User: The target is cold shock-like protein CspA from Pseudomonadota: MPTGTVKWFNDAKGFGFIQPDGGGPDAFAHFSAIEGEGFKSLKEGARVSFELNNGAKGLMATHILAERSAALPAQAAQDSPGPVT

The starting antibody Fv, numbered sequentially along each chain, is: VH: EVQLQESGPSLVKPSQTLSLTCSVTGDSITRLDRSWIRKFPGNKLEYMGYIDTSGSTYYHPSLKSRISITRDTSKNQYYLQLNSVTTEDTATYYCARGKGAYWGQGTSVTVSS VL: DIVLTQSPATLSVTPGDSVSLSCRASQSVQFILHWYQQKSHESPRLLIKYADIRESGIPSRFSGSGSGTDFTLSINSVETEDFGMYFCQQLWTLPFTFGGGTKLEIK

Here is the predicted structure of the unmutated complex.
């Protein structure tokens, strides 16, 4: 199961990008592909697991899960979640 | 192997509550979001809503006043409750993993006097 | 709500023919559009995700294309097991919506 770090996520637009571990291009992450609690959003710097899919438009992440026990850098808490509904 | 199986009554009277169960084997219902989708006569599909991994829900706006999606993690089951049904709720009801990645068998429900 | 209009409603073909099925959205869904197949007496099966990415295990004769409002599912050399209903779904914004379907049937 691929893992990576959230590079950024725009709550208002409902998408962002994940940087996969081990290098390579960033993967597109749309809120409809996010699993887990609360409003479908990702926090910058969060550790996530996901499936990678390669399409004509680049890499797409699916089944995105935030890792629960990620070591907690308090400063990683940043913007309020609130993707477009 | 992951399996999803819908169960419940095949006939419900108007104004009653439709209650369906999705039994999941081979996967924990708390790992991914779990959805209900229905298919009306004439092949029209409607995404009804989901329950997320924490138990919070999203519902289609047209159903919000009468739908409830719940779960029992100890039984690895989740449930659809639809209140005040009419003949317009006659459909095949599917449970699905995620937001449609994998669907159960479906269960046919007729609402009739 | 975003309305998806699929055309044609029914497509009659002989096995071996190549076909294209259309899904048009009432407003842009970017590329967040999936295609499903439902054969008689079966559950829907995810074929194509994100407009052009085949789901694992789906034969290469199925392909998808398009973005924005106009999308196409192509089946190169239809096989007898391909007859059934085909639906598109947008997941760009809530509520998620489906097209009305195209029935692929034997001529």
């Amino acid at each position: 199961m691929p893992t990576g770090t959230v590079k950024w996520f725009n709550d208002a637009k409902g998408f962002g990008f994940i940087q996969p571990d081990g290098g390579g291009p960033d993967a597109f992450a749309h809120f409809s592909a996010i699993e887990g609690e609360g409003f479908k959003s990702l926090k910058e710097g969060a550790r996530v697991s996901f499936e990678l899919n390669n399409g004509a438009k680049g890499l797409m992440a699916t089944h995105i899960l935030a890792e629960r026990s990620a070591a907690l850098p308090a400063q990683a808490a940043q913007d309020s979640p609130g993707p477009v509904t | 192997e992951v399996q999803l199986q819908e169960s419940g009554p095949s006939l419900v009277k108007p104004s009653q509550t439709l209650s369906l169960t999705c039994s999941v084997t081979g996967d924990s219902i708390t790992r991914l979001d779990r959805s209900w989708i229905r298919k009306f006569p004439g092949n029209k599909l409607e995404y009804m809503g989901y329950i997320d991994t924490s138990g919070s829900t999203y519902y289609h706006p047209s159903l919000k006043s009468r739908i409830s999606i719940t779960r029992d993690t100890s039984k690895n089951q989740y449930y659809l409750q639809l209140n005040s049904v009419t003949t317009e709720d006659t459909a095949t009801y599917y449970c699905a993993r995620g937001k449609g990645a994998y669907w159960g068998q479906g269960t046919s429900v007729t609402v009739s006097s | 709500d975003i309305v998806l209009t699929q055309s044609p409603a029914t497509l009659s073909v002989t096995p071996g023919d190549s076909v294209s099925l259309s899904c048009r959205a009432s407003q842009s869904v970017q590329f967040i559009l999936h295609w499903y197949q439902q054969k008689s007496h079966e559950s829907p099966r995810l074929l194509i995700k994100y407009a052009d990415i085949r789901e694992s295990g789906i034969p290469s004769r199925f392909s998808g294309s398009g973005s924005g409002t106009d999308f196409t599912l192509s089946i190169n050399s239809v096989e007898t097991e391909d007859f059934g209903m085909y639906f598109c779904q947008q997941l760009w914004t809530l509520p998620f919506t489906f097209g009305g379907g195209t029935k692929l049937e034997i001529k």

Expert: All structures and binding outcomes here are computed predictions, not measurements.

User: The first step makes H:K99→Q on the heavy chain and L:F31→L on the light chain. Among target residues, which carry no prefix, H:K99 hydrogen-bonds to the I34 backbone near like-charged K40, and L:F31 rests against F28, K57 and M60. What happens?

Expert: Predicted binding is reduced, and the model cannot place the variant reliably. Losing the positive charge or the aromatic ring could be responsible.

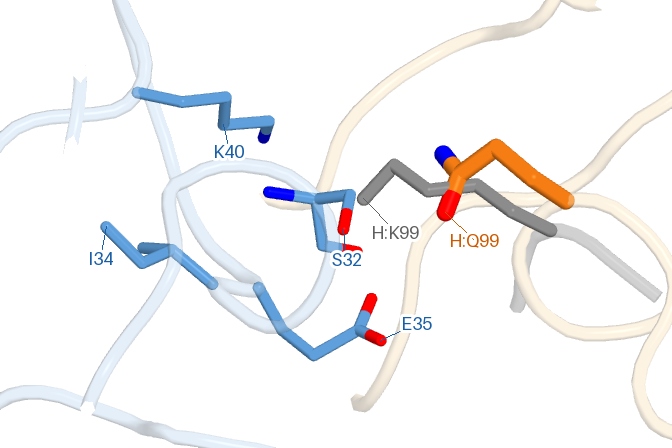
H:K99→Q is overlaid on the earlier pose near I34, E35 and K40, with the old side chain gray, the new one orange and target residues blue. Only one of the repeated predictions is pictured each time, with dashes for its possible hydrogen bonds; the discussion ignores those that don't recur across predictions.

User: Back on the starting design, what about H:T53→K with L:F96→Y? The threonine touches G36 and hydrogen-bonds to the E37 backbone; the phenylalanine contacts target F31 and S32.

Expert: This scores below the start, with no dependable pose. Lysine might complement E37, but the pair shows no such benefit.

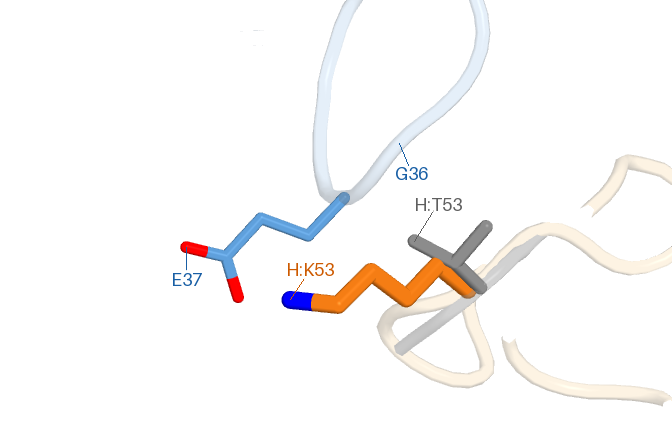
H:T53→K is overlaid on the earlier pose beside G36 and E37.

User: And H:T53→I, at the same G36 and E37 contacts, again with L:F96→Y?

Expert: It too is expected to be a weaker binder, its position uncertain. The shared tyrosine may crowd target F31 and S32, although both variants also remove the threonine hydroxyl.

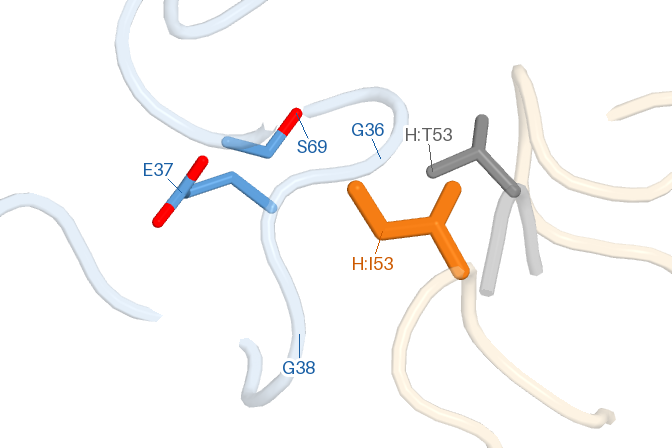
H:T53→I is shown with G36, E37 and G38.

User: Next are H:S54→G and L:T93→G. The serine lies against E37 in CDR-H2, and the threonine hydrogen-bonds to the T85 backbone from CDR-L3.

Expert: Predicted binding is improved, making this the current lead. Both glycines only graze the target, and H:K99 loses its I34 bond, but H:Y50 and L:L94 now reach P81, and L:I2 meets T85. Smaller residues may let the target's C-terminal tail settle closer.

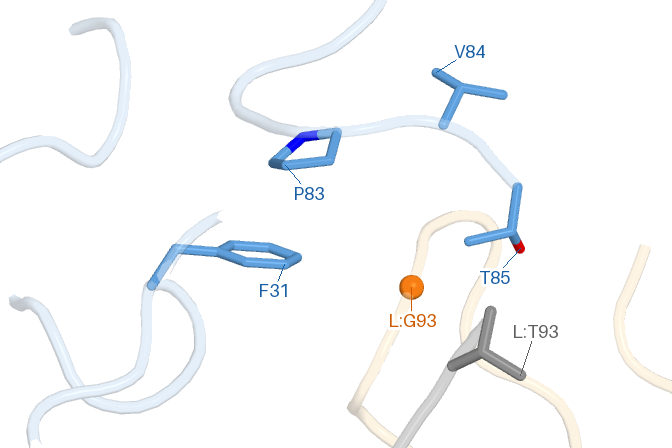
L:T93→G is shown with target F31, P83, V84 and T85.

User: On that lead, how do H:K99→N and L:W92→L fare? The lysine sits near K40; the tryptophan contacts F15 and H30 and makes a backbone hydrogen bond to H30.

Expert: The pair is predicted to be severely damaging, leaving no trustworthy pose. Any relief of repulsion from K40 seems outweighed by losing the lysine's reach or the aromatic surface.

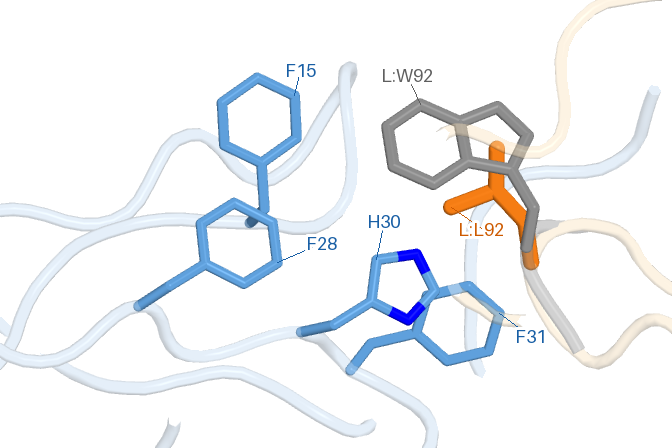
L:W92→L is overlaid on the earlier pose near F15, F28 and H30.

User: What about H:S56→Y and H:Y58→E in CDR-H2? The serine has no consistent contact, while the tyrosine leans on P81.

Expert: The variant scores far below the current lead and has no settled placement. Aromatic rings pack well against proline, so glutamate may be a poor substitute, though the added bulk at H:56 could also interfere.

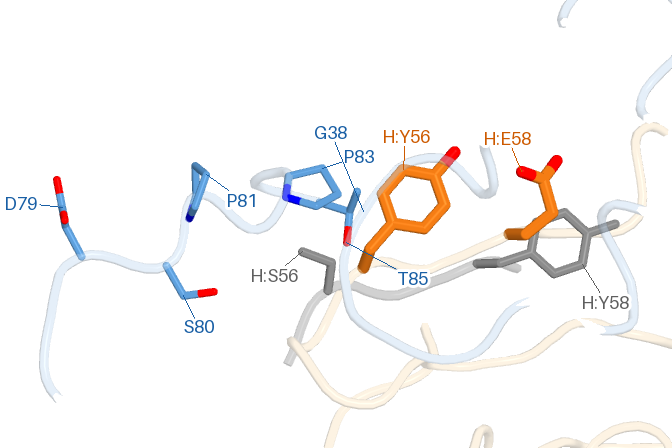
H:S56→Y and H:Y58→E are shown with G38, D79, S80 and P81.

User: Consider H:Y50→H, L:I32→Y and L:L94→T. H:Y50 contacts K40 and P81, and L:I32 touches H30. L:L94 nestles against target F31, P81 and G82, with backbone bonds to P83 and T85.

Expert: By the model, this is much less likely to bind, and its pose is unresolved. Threonine offers less hydrophobic surface to the tail, but any of these changes could be responsible.

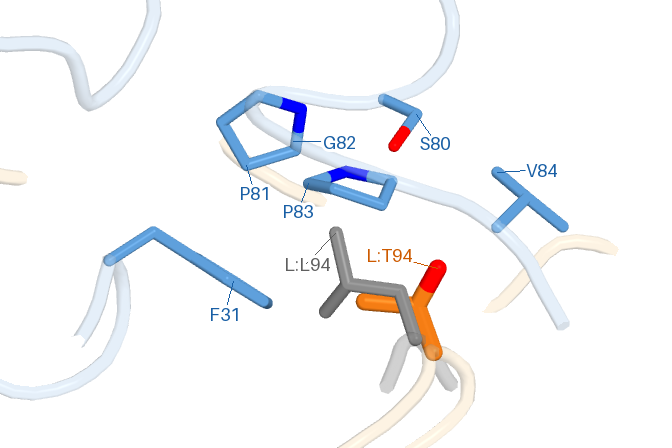
L:L94→T is overlaid on the earlier pose near target F31 and S80 through V84.

User: And H:Y58→R with L:L91→Y? The tyrosine rests on P81; the leucine touches S32 and hydrogen-bonds to it through the backbone.

Expert: Predicted binding is sharply reduced, without a reliable pose. A charged residue again replaces the ring beside P81, and tyrosine may be too large next to S32.

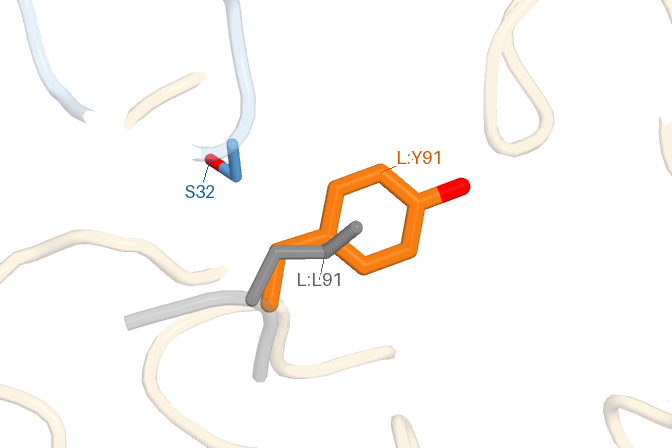
L:L91→Y is shown beside S32.

User: What does H:A101→D do alone? This CDR-H3 alanine makes no lasting contact.

Expert: It is predicted to be advantageous and joins the current lead. The aspartate hydrogen-bonds to target H63, and H:K99 regains its I34 bond. H:D33 picks up packing against E35, and L:I32 against F28. The carboxylate probably helps by reaching a histidine that alanine cannot engage.

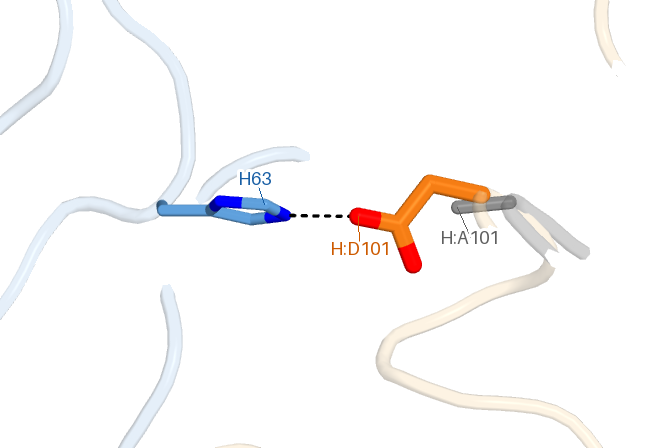
H:A101→D is shown beside H63.

User: Then come H:G98→S and L:W92→Y. The glycine just brushes E35, and the tryptophan still contacts F15 and H30.

Expert: This is expected to be a much stronger binder, and both changes carry forward. The serine hydrogen-bonds to E35. The tyrosine keeps the backbone bond to H30 but gives up the tryptophan's packing, while L:D52 gains a salt bridge with K57. A small hydroxyl donor plausibly suits E35, though the changes are not tested separately.

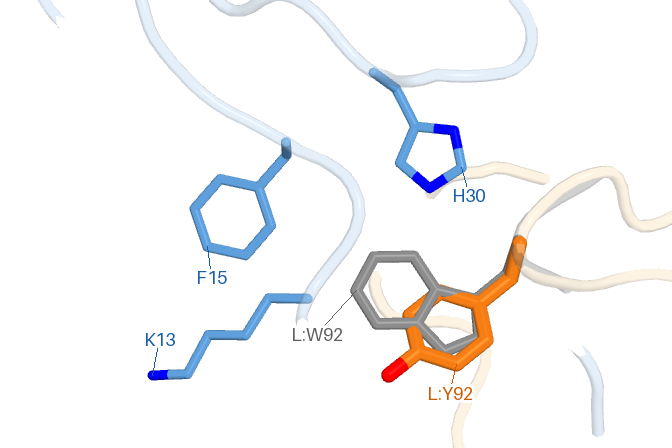
L:W92→Y is shown with K13, F15 and H30.

User: How about L:L94→F? The leucine now contacts target F31, P81, G82 and V84, with its backbone bonded to P83 and T85.

Expert: It scores below the current lead. The backbone bonds survive, but the ring lies against S80 and P81, abandoning target F31, G82 and V84. H:Y58 gains bonds to the G38 and F39 backbone, while H:K99 loses a salt bridge with E35. Leucine's branched shape seems to fit this hollow better.

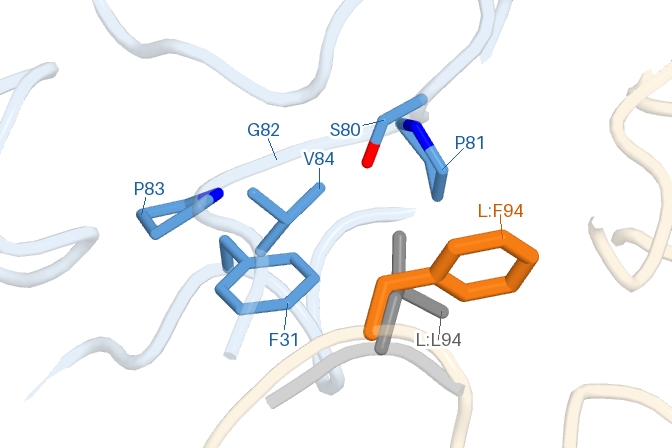
L:L94→F is shown with target F31 and S80 through V84.

User: What follows from H:L32→F, H:S98→L and L:F96→V? H:L32 lies against E35 and H63, H:S98 bonds to E35, and L:F96 contacts target F31 and S32.

Expert: Together they are predicted to be highly damaging, and no clear pose emerges. Leucine cannot replace the serine's hydrogen bond, and the other changes may overfill one site and underfill another.

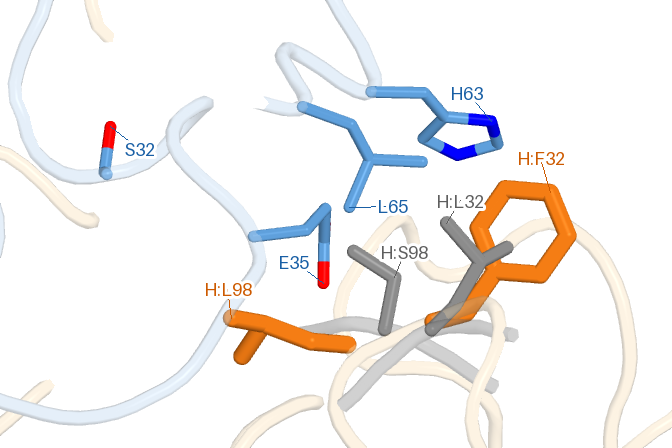
H:S98→L and H:L32→F are overlaid on the earlier pose near E35, H63 and L65.

User: And H:D101→N with L:F31→A? The aspartate bonds to H63, and the phenylalanine covers F28, K57 and M60.

Expert: Expect a far weaker binder, which the model cannot position with confidence. Asparagine can still hydrogen-bond but lacks the charge, and alanine leaves a largely hydrophobic patch uncovered. Either could matter.

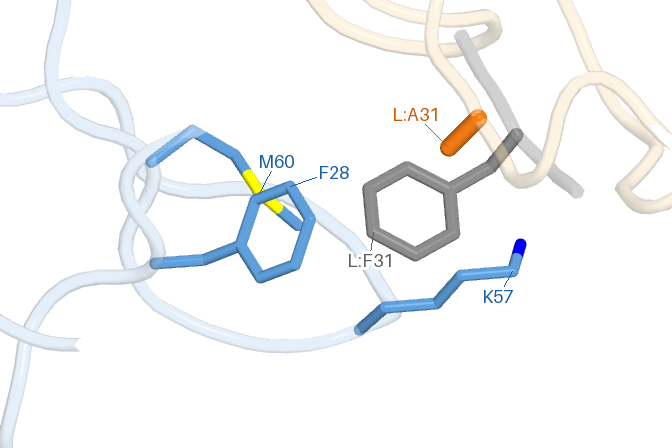
L:F31→A is overlaid on the earlier pose near F28, K57 and M60.

User: Next are L:Q30→I, L:A51→V and L:G93→L. The glutamine skims F15, the alanine has no stable contact, and the glycine grazes target F31, P83 and T85.

Expert: This scores above the current lead and replaces it. L:L93 packs against P83, V84 and T85, while L:I30 and L:V51 only brush F28 and K57, respectively. New backbone bonds link L:G66 to K57 and L:L91 to H30, and L:Y92 packs against H30. Hydrophobic contact with the tail is a plausible contributor, though it is not isolated.

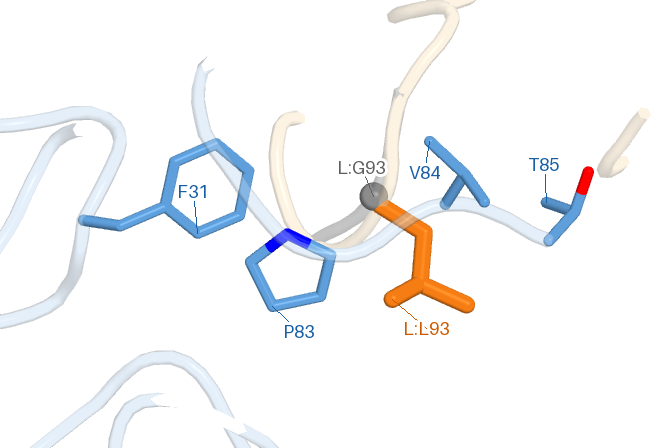
L:G93→L is shown with target F31, P83, V84 and T85.

User: What about L:Y50→S and L:D52→E in CDR-L2? The tyrosine contacts M60 and T62; the aspartate touches A56 and bonds to its backbone.

Expert: By the model, binding is less likely. Serine retains only M60. Glutamate touches G55 and A56 and bonds to the A56 and K57 backbone, but the L:G66 bond to K57 and the L:L91 bond to H30 disappear. The new contacts apparently do not repay those losses and the missing ring.

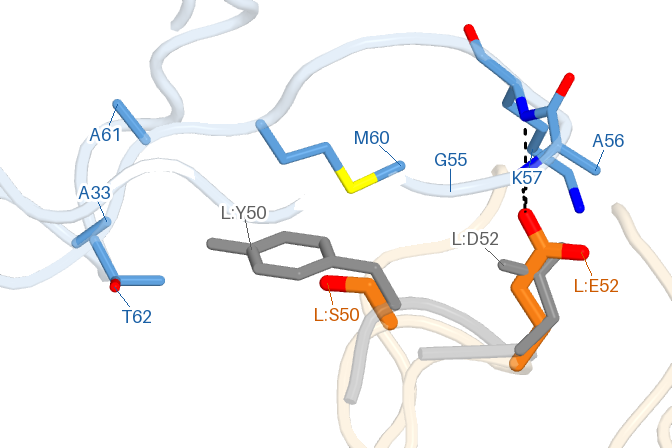
L:D52→E and L:Y50→S are shown with G55, A56, K57, M60 and T62.

User: How does H:Y50→H fare with L:I32→T? The tyrosine contacts K40 and P81, and the isoleucine F28 and H30.

Expert: Predicted binding is greatly reduced, with the placement in doubt. Both replacements are smaller and more polar, probably weakening packing. Both variants carrying H:H50 score poorly, but both also alter L:I32.

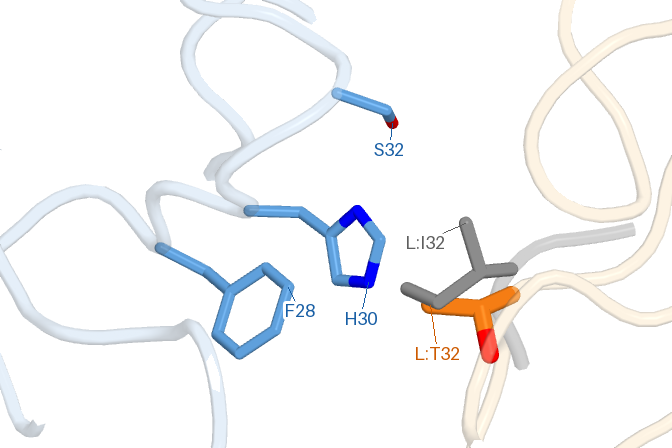
L:I32→T is shown with F28, H30 and S32.

User: And H:L32→I with L:L94→R? The heavy-chain leucine touches E35 and H63; the light-chain one sits between target F31 and the tail.

Expert: This scores far below the current lead and yields no credible pose. Arginine likely suits that nonpolar hollow poorly, although isoleucine's different branching may contribute.

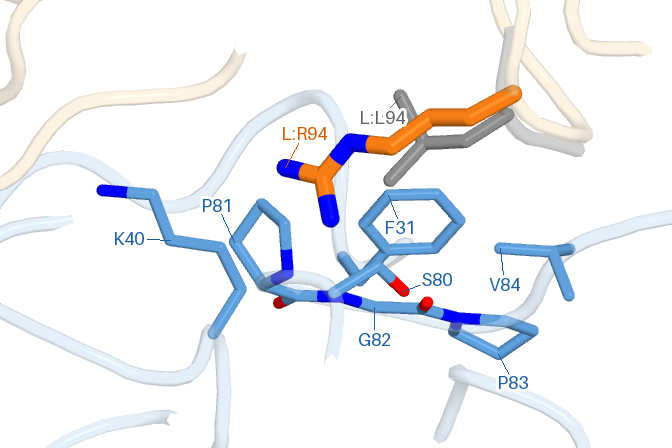
L:L94→R is overlaid on the earlier pose near target F31, K40 and S80 through V84.

User: What about H:D33→W in CDR-H1? The aspartate forms a salt bridge with K40, lies against like-charged E35, and has backbone-mediated hydrogen bonds with E35 and G36.

Expert: It is predicted to be strongly damaging. Tryptophan keeps those hydrogen bonds and packs against E35 and K40, but the salt bridge is gone, as is H:Y50's contact with K40. Despite new contacts from H:T53 and H:K99, the site appears to prefer a compact negative charge to a bulky ring.

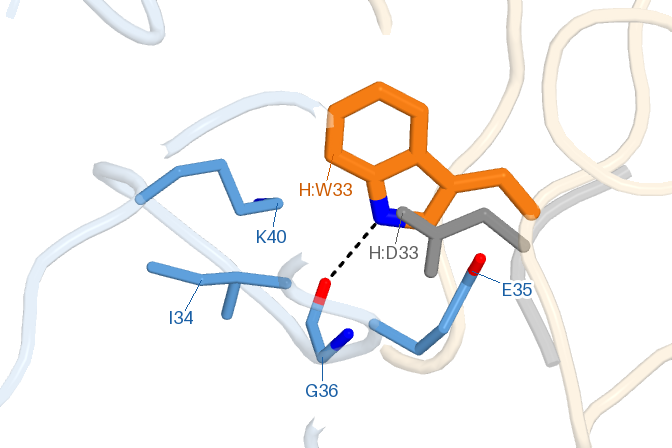
H:D33→W is shown with I34, E35, G36 and K40.

User: Which design is best overall, and what does this target want?

Expert: The best carries H:S54→G, H:G98→S, H:A101→D, L:Q30→I, L:A51→V, L:W92→Y and L:T93→L, the last by way of glycine. It is expected to be a much stronger binder than the start, with a confidently modelled interface.

Its sequence is: VH: EVQLQESGPSLVKPSQTLSLTCSVTGDSITRLDRSWIRKFPGNKLEYMGYIDTGGSTYYHPSLKSRISITRDTSKNQYYLQLNSVTTEDTATYYCARSKGDYWGQGTSVTVSS VL: DIVLTQSPATLSVTPGDSVSLSCRASQSVIFILHWYQQKSHESPRLLIKYVDIRESGIPSRFSGSGSGTDFTLSINSVETEDFGMYFCQQLYLLPFTFGGGTKLEIK

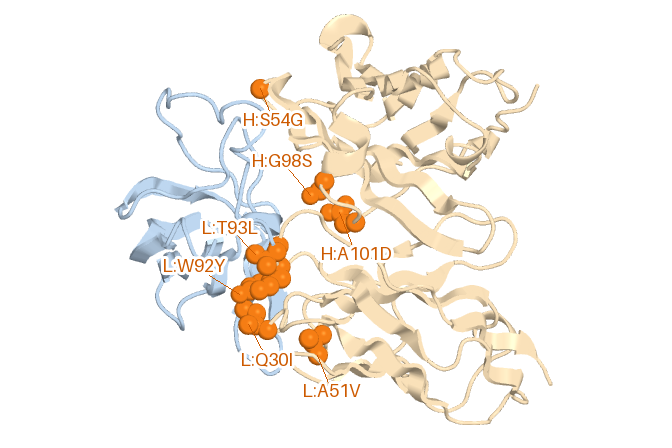
The whole complex shows the target in pale blue, the binder in pale orange and the changed side chains as orange spheres.

On the heavy chain, the predictions favor polar partners for the target: aspartate at H:33 for K40, aspartate at H:101 for H63, and serine at H:98 with lysine at H:99 for E35. Tyrosines at H:50 and H:58 supply rings against P81.

On the light chain, they favor hydrophobic and aromatic packing: L:F31 and L:I32 around F28, L:Y50 on M60 and T62, L:Y92 at H30, L:F96 against target F31 and S32, and leucines at L:93 and L:94 along the tail.

The clearest things to avoid, each tested alone, are tryptophan at H:33 and phenylalanine at L:94. Combined changes also argue, less firmly, against shrinking the aromatic contacts to small or aliphatic residues, placing charges at H:58 or L:94, or crowding S32 with tyrosine.